The binder covers a mostly helical patch on an ArsR/SmtB family transcription factor from an unclassified Ligilactobacillus. The surface mixes a tyrosine and leucines with polar and basic side chains, and runs into a short stretch of loop.

Target sequence: MAKKKDYGEILPAFHREEKVLKALANRKRQYILTLLCHHRQGMTVGALTKQLGITQPAVSHHLQILRNAQLVTYRRKGLESEYYLTWDVPLRTLISDLQKVGRTK

The binder is a nanobody (VHH), which starts as: QVQLVESGGGVVQTGDSLMLSCTVSGHTSSIKYMGWFRQTPRKQREFVAAINTYFDTTIYGNSVKGRFTVSRDNAKNMVYLRMNSLKPEDTAVYFCAVSRDLPIDVFNSGEYDYWGQGTQVTVSS

Here is the predicted structure of the unmutated complex.
Amino acid sequence: MAKKKDYGEILPAFHREEKVLKALANRKRQYILTLLCHHRQGMTVGALTKQLGITQPAVSHHLQILRNAQLVTYRRKGLESEYYLTWDVPLRTLISDLQKVGRTK
Amino acid sequence: QVQLVESGGGVVQTGDSLMLSCTVSGHTSSIKYMGWFRQTPRKQREFVAAINTYFDTTIYGNSVKGRFTVSRDNAKNMVYLRMNSLKPEDTAVYFCAVSRDLPIDVFNSGEYDYWGQGTQVTVSS
Repeated sequence: MAKKKDYGEILPAFHREEKVLKALANRKRQYILTLLCHHRQGMTVGALTKQLGITQPAVSHHLQILRNAQLVTYRRKGLESEYYLTWDVPLRTLISDLQKVGRTK
Repeated sequence: QVQLVESGGGVVQTGDSLMLSCTVSGHTSSIKYMGWFRQTPRKQREFVAAINTYFDTTIYGNSVKGRFTVSRDNAKNMVYLRMNSLKPEDTAVYFCAVSRDLPIDVFNSGEYDYWGQGTQVTVSS
């Protein structure tokens, strides 16, 4: 018989990670994160714009969503901002909780 | 393995239009970019245009922006380059290329995994 604790925590775990899940659920934001994985020193909005082939306001909007989810941040470099990963393991708590459910199989 | 075959090259006059085609075959499921480069004897390969297949956007080199259009037909596994308002400076061998991974620099020919044989475009004065 499954314990209430093993299943009763799943909904709160999804809620805690909702902002990250929403931020990751977009192909353009996935590409931005992939580019930043390869450019650990950071990339400007202009550089990201050239690589993705979308408008600069669209790139800035996606970066704000990623920043609000604490997946990226930026630093000033002259007149430009360089965006880089805020490297923590995203979804760590949710993944751990879901693994507990899978292990009861 | 991916194979690329270009066609549609030829000799045209300044101001003419031309459309190049590229047939893409083999293991195409992981392709992220499909595009075109060109090369003259005295220069390195120059980026012309590409399609991002993950969210369907296009990127153009500065020298062709506004004159050239890249497009694709997924049903036929074809990539096209429509070249309008051709100039003698557009004379080059045109290559179709694809990248399976997200290129670190989409403009860098070294980021592309598979290449066609090339087709000659010559624009007379």

Numbering is sequential along each chain and follows no antibody scheme. At the outset, the binder's CDR1 reaches target Gln51, CDR2 spans target residues from Arg27 to Tyr31 and from Leu52 to Ile54, and CDR3 meets target Tyr31, His38, His39, Lys50 and Gln51.

All structures and binding changes here come from computer predictions of each variant's interface, not from measurement. Each candidate makes one binder mutation in the working design, the best version so far.

## Val106 to Phe

With Val106 to Phe applied, predicted binding is greatly reduced. In CDR3, Val106 rests against target Gln51 and hydrogen-bonds to it through its own backbone. The variant cannot be placed reliably, so it is only an inference that the ring is too bulky here.

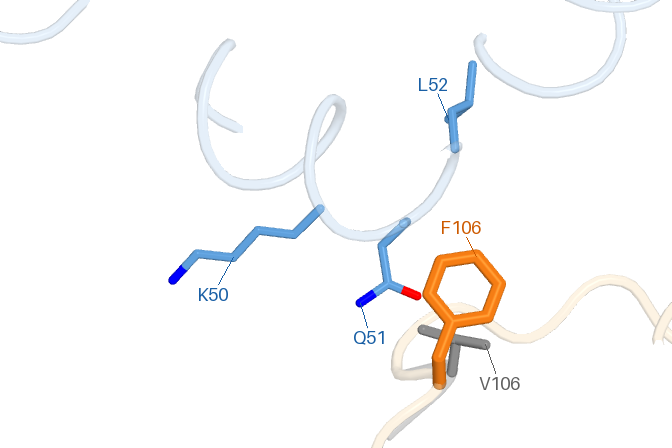
Val106 to Phe overlaid on the earlier pose, with the old side chain gray, the new one orange, and target Lys50, Gln51 and Leu52 blue. The close-ups each come from a single predicted structure, whose polar contacts are dashed; a bond that most other predictions lack is treated as absent in the text.

## Tyr54 to Ser

On this prediction, Tyr54 to Ser would make binding much weaker. This CDR2 tyrosine lies against target Arg27 and Tyr31, hydrogen-bonding to Gln30 and, through its backbone, to Arg27. No dependable pose emerges with serine, which is probably too short to replace the side-chain contacts.

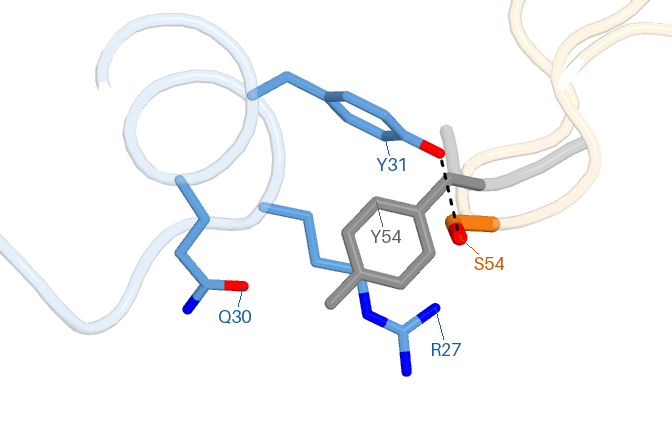
Tyr54 to Ser beside target Arg27, Gln30 and Tyr31.

## Thr57 to Ser

Once Thr57 to Ser is in the sequence, affinity is expected to be higher. Serine keeps this CDR2 position's hydrogen bond to the backbone of target Leu52 and gives up contact with target Ile54. The hydroxyl seems to be the useful part, while threonine's methyl may crowd the target loop. Ser57 joins the working design.

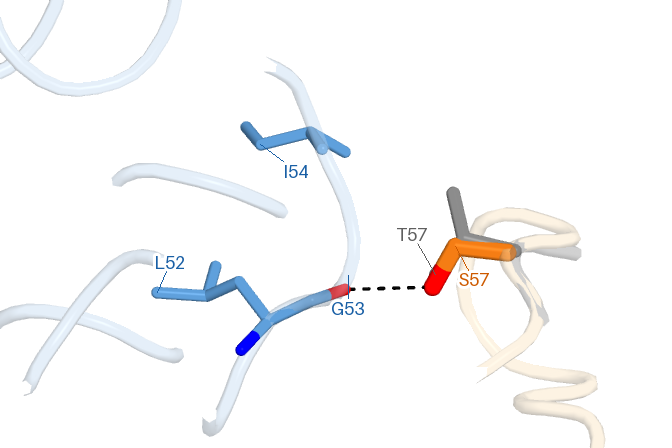
Thr57 to Ser with target Leu52, Gly53 and Ile54.

## Phe55 to Ile

Carrying Phe55 to Ile, the binder is predicted to attach more firmly. Both CDR2 side chains touch target Arg27, Lys28, Tyr31 and Leu52, but isoleucine no longer reaches target Ile54. A compact, branched hydrocarbon may fit among these neighbours better than a flat ring. Ile55 is carried forward.

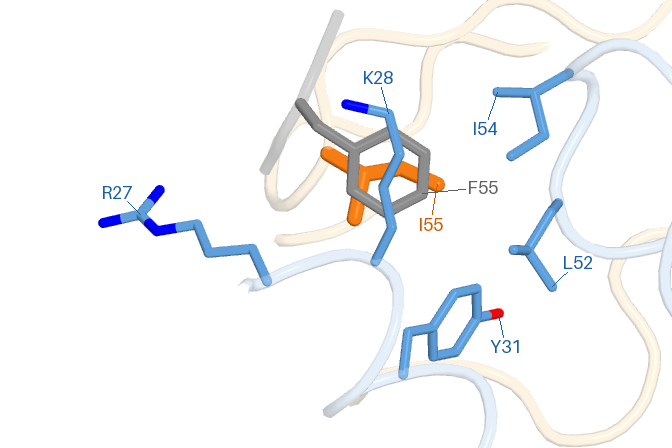
Phe55 to Ile among target Arg27, Lys28, Tyr31, Leu52 and Ile54.

## Leu102 to Val

With Leu102 to Val applied, computed binding is roughly maintained. Valine preserves this CDR3 contact with target Tyr31, suggesting that a smaller hydrophobic residue suffices. Binder Tyr33 loses its hydrogen bond to the target Gln51 backbone, with no evident net cost. The working design keeps Leu102.

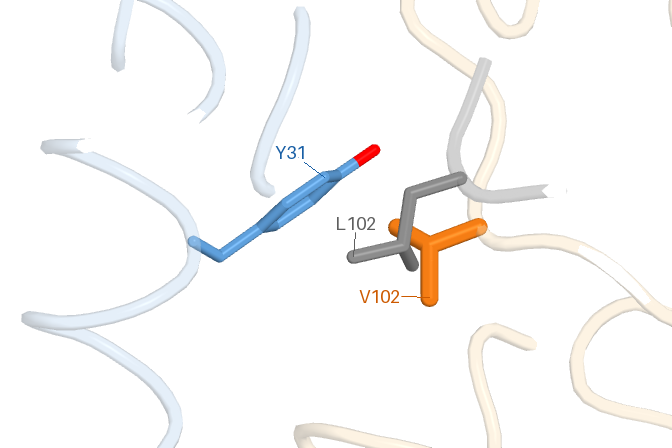
Leu102 to Val next to target Tyr31.

## Ile59 to Phe

Ile59 to Phe would, as modelled, make binding weaker. In CDR2, isoleucine touches target Leu52, and the ring adds target Gln51 and Gly53. Other binder residues gain contacts with target Tyr31 and Leu35. However, binder Pro103 and Val106 lose their backbone hydrogen bonds to target Tyr31 and Gln51 respectively, and binder Ile104 leaves target His38. The extra bulk may unsettle CDR3, and Ile59 stays.

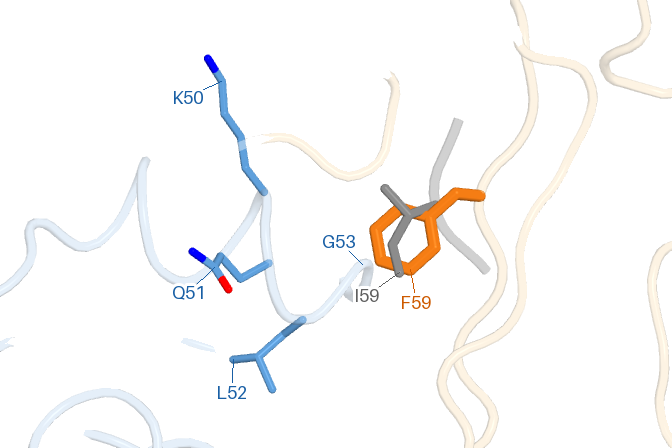
Ile59 to Phe near target Lys50, Gln51, Leu52 and Gly53.

## Tyr33 to His

Once Tyr33 to His is in place, predicted affinity is higher. In the working design, this CDR1 tyrosine hydrogen-bonds to target Tyr31 and to the target Gln51 backbone. Histidine retains only the Tyr31 bond, so contacts alone do not explain the gain, though a smaller polar ring may sit more comfortably. His33 is adopted.

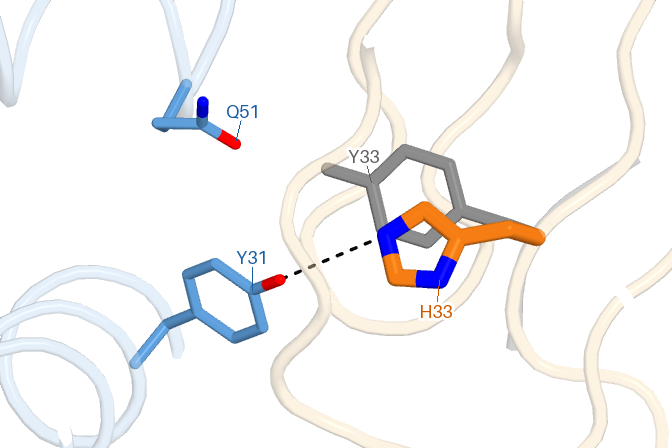
Tyr33 to His with target Tyr31 and Gln51.

## Ser57 to Asp

Carrying Ser57 to Asp, the binder is expected to hold far less firmly. Aspartate forms a salt bridge with target Lys28, but the hydrogen bond to the target Leu52 backbone disappears, as does binder Ile55's contact with that leucine. The charge pair apparently cannot repay those losses. Ser57 remains.

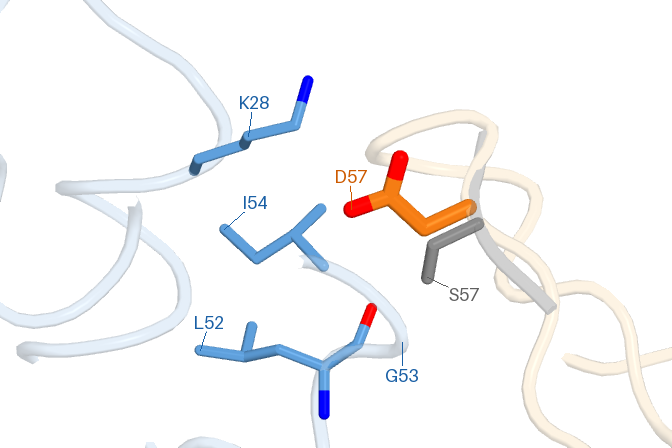
Ser57 to Asp with target Lys28, Leu52, Gly53 and Ile54.

## Thr58 to Leu

With Thr58 to Leu applied, modelled binding is about the same. Either residue only grazes target Gly53, so this CDR2 side chain probably contributes little to the interface. The mutation is not carried forward.

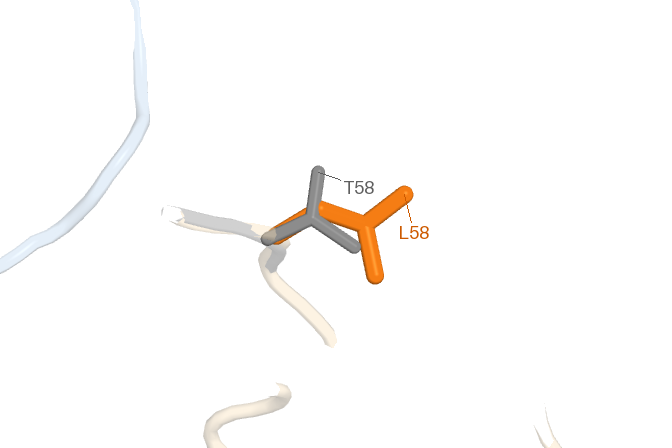
Thr58 to Leu, with no target residue near enough to draw.

## Ser57 to Met

On this prediction, Ser57 to Met would weaken binding sharply. Methionine lies against target Lys28 and Ile54 but lacks serine's hydrogen bond to the target Leu52 backbone. Nonpolar contact seems a poor substitute for that bond, and serine is kept.

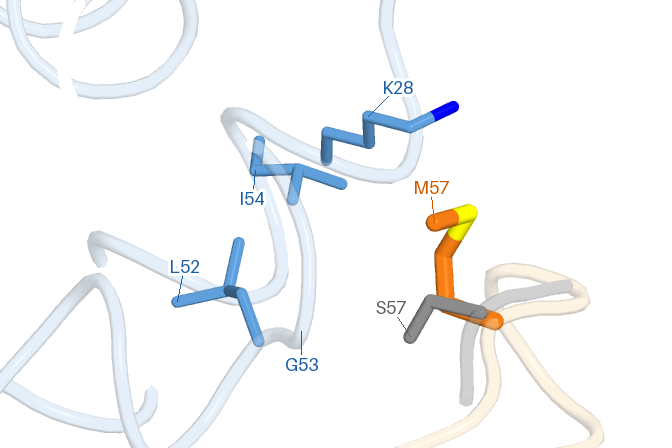
Ser57 to Met beside target Lys28, Leu52, Gly53 and Ile54.

## Leu102 to Asn

Once Leu102 to Asn is introduced, computed affinity is far lower. Leucine leans on target Tyr31, whereas the variant has no trustworthy placement. Since valine is tolerated, the likely problem is a polar amide where the aromatic ring favors hydrocarbon. Leu102 stays.

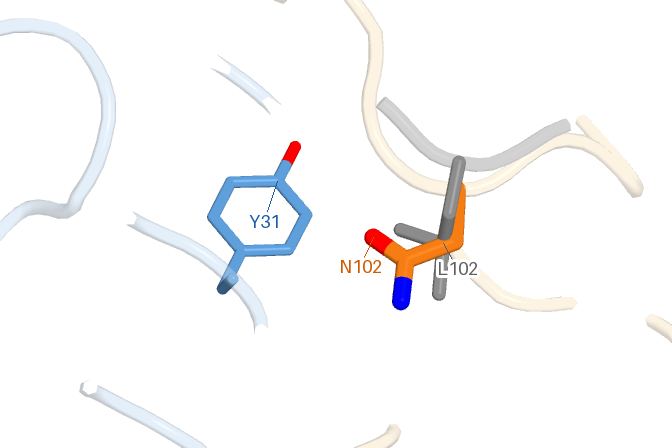
Leu102 to Asn overlaid on the earlier pose, next to target Tyr31.

## Ile55 to Leu

Carrying Ile55 to Leu, the binder attaches less firmly in the prediction. Both isomers contact target Arg27, Lys28, Tyr31 and Leu52, and binder Ser57 even gains a contact with target Gly53. These contacts do not account for the drop, but isoleucine's branching close to the backbone may fit better. Ile55 is retained.

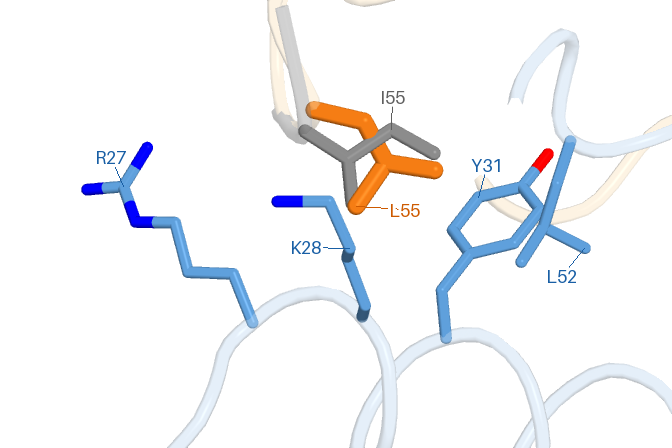
Ile55 to Leu among target Arg27, Lys28, Tyr31 and Leu52.

## Asn52 to Trp

With Asn52 to Trp applied, binding is expected to fall steeply. This CDR2 asparagine only brushes target Tyr31, and the variant's pose is too uncertain to interpret. A light contact need not mean spare room, and the large indole may simply not fit. The working design is unchanged.

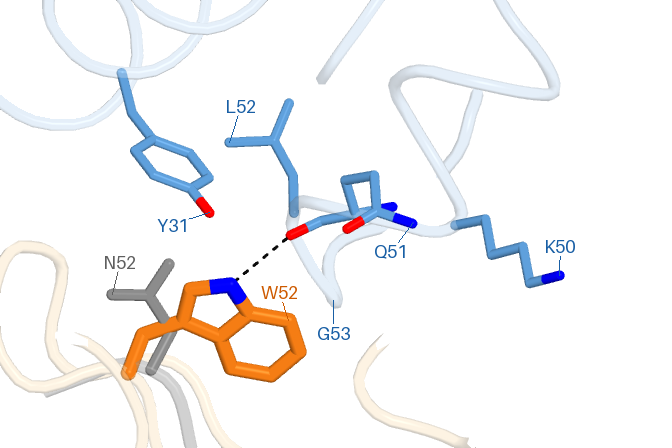
Asn52 to Trp with target Tyr31, Lys50, Gln51, Leu52 and Gly53.

## Ser57 to Asn

As computed, Ser57 to Asn would make binding weaker. Asparagine keeps the hydrogen bond to the target Leu52 backbone and adds one to that of target Gly53, so lost bonds are not the cause. Together with the threonine comparison, this suggests that small size matters alongside hydrogen bonding. Ser57 is kept.

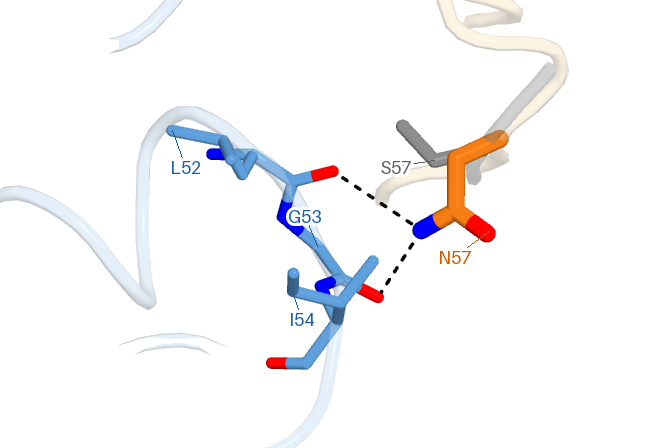
Ser57 to Asn near target Leu52, Gly53 and Ile54.

## Tyr54 to Arg

Once Tyr54 to Arg is in the sequence, predicted affinity is much lower. Tyrosine here hydrogen-bonds to target Gln30 and meets target Arg27 through packing and a backbone hydrogen bond. The variant gives no reliable complex. Repulsion from Arg27 is plausible, but the serine result suggests that losing tyrosine is costly in itself. Tyr54 remains.

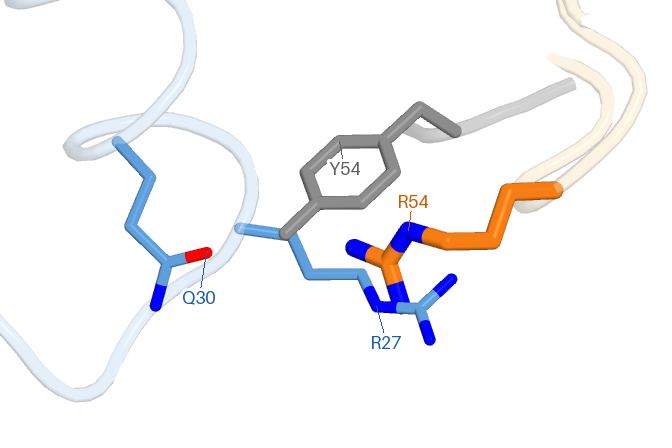
Tyr54 to Arg overlaid on the earlier pose, beside target Arg27 and Gln30.

## Pro103 to Val

Carrying Pro103 to Val, the binder is modelled to grip less firmly. Both CDR3 residues sit against target Tyr31, Thr34, Leu35 and His38, and with valine, binder Asn52 and Leu102 gain hydrogen bonds to Tyr31. The contacts leave the decline unexplained, though proline's rigid ring may hold the loop in shape. Pro103 stays.

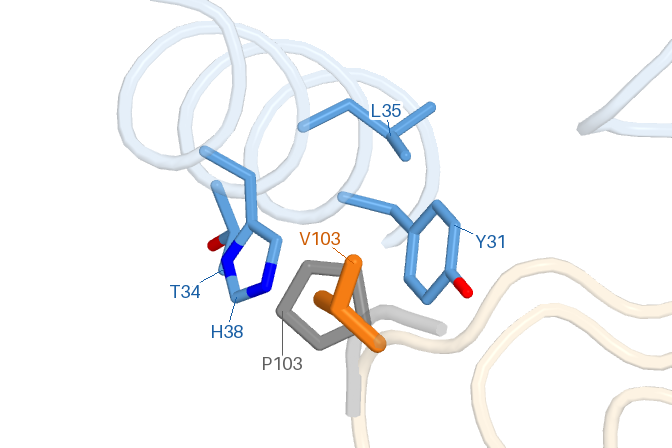
Pro103 to Val with target Tyr31, Thr34, Leu35 and His38.

## Asn52 to Thr

With Asn52 to Thr applied, predicted binding is greatly reduced. Threonine presses against target Tyr31, which asparagine only skims, while binder Phe107 loses contact with target Gln51. Branching near the backbone may shift how the binder sits, although the contact changes are modest for so large a drop. Asn52 is retained.

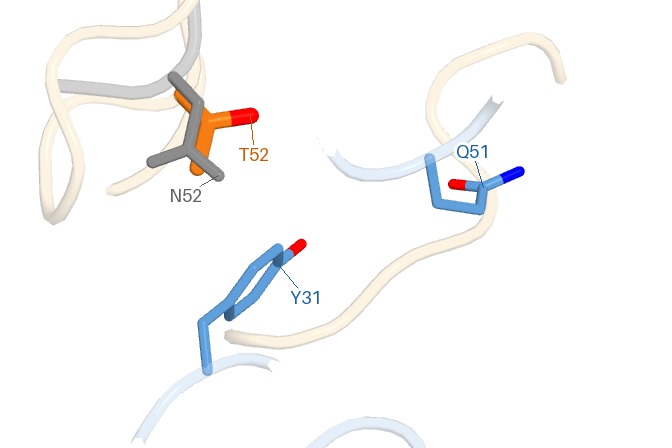
Asn52 to Thr with target Tyr31 and Gln51.

## The resulting design

The best design overall combines Tyr33 to His, Phe55 to Ile and Thr57 to Ser: QVQLVESGGGVVQTGDSLMLSCTVSGHTSSIKHMGWFRQTPRKQREFVAAINTYIDSTIYGNSVKGRFTVSRDNAKNMVYLRMNSLKPEDTAVYFCAVSRDLPIDVFNSGEYDYWGQGTQVTVSS

Its predicted binding is far better than the starting design's, and its interface is modelled with moderate confidence.

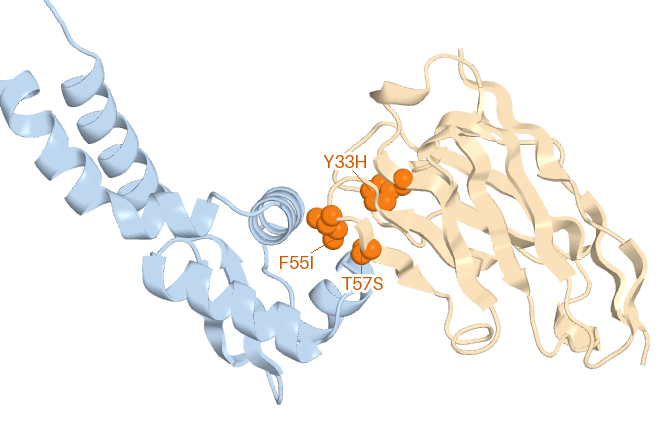
The whole final complex, with the target pale blue, the binder pale orange, and the mutated side chains His33, Ile55 and Ser57 as orange spheres.

## What the target wants

The predictions favor a binder that surrounds target Tyr31 and hydrogen-bonds to target Gln51 and the Leu52 backbone. In CDR2, that means tyrosine at 54 against target Arg27 and Gln30, isoleucine over phenylalanine or leucine at 55, and a small hydroxyl side chain at 57. In CDR1, histidine is preferred to tyrosine at 33 as a hydrogen-bond partner for target Tyr31.

In CDR3, they favor leucine or valine at 102 and proline at 103 against the helix bearing target Tyr31. Binder Asp105, Val106 and Phe107 gather around target Gln51, though of these only position 106 is tested, where valine far outperforms phenylalanine.

The predictions argue against large aromatics at binder positions 52, 59 and 106, threonine at 52, serine or arginine at 54, a polar amide at 102, and larger or charged residues at 57. On this surface they favor a compact fit that preserves the bond to the target Leu52 backbone over simply adding contacts.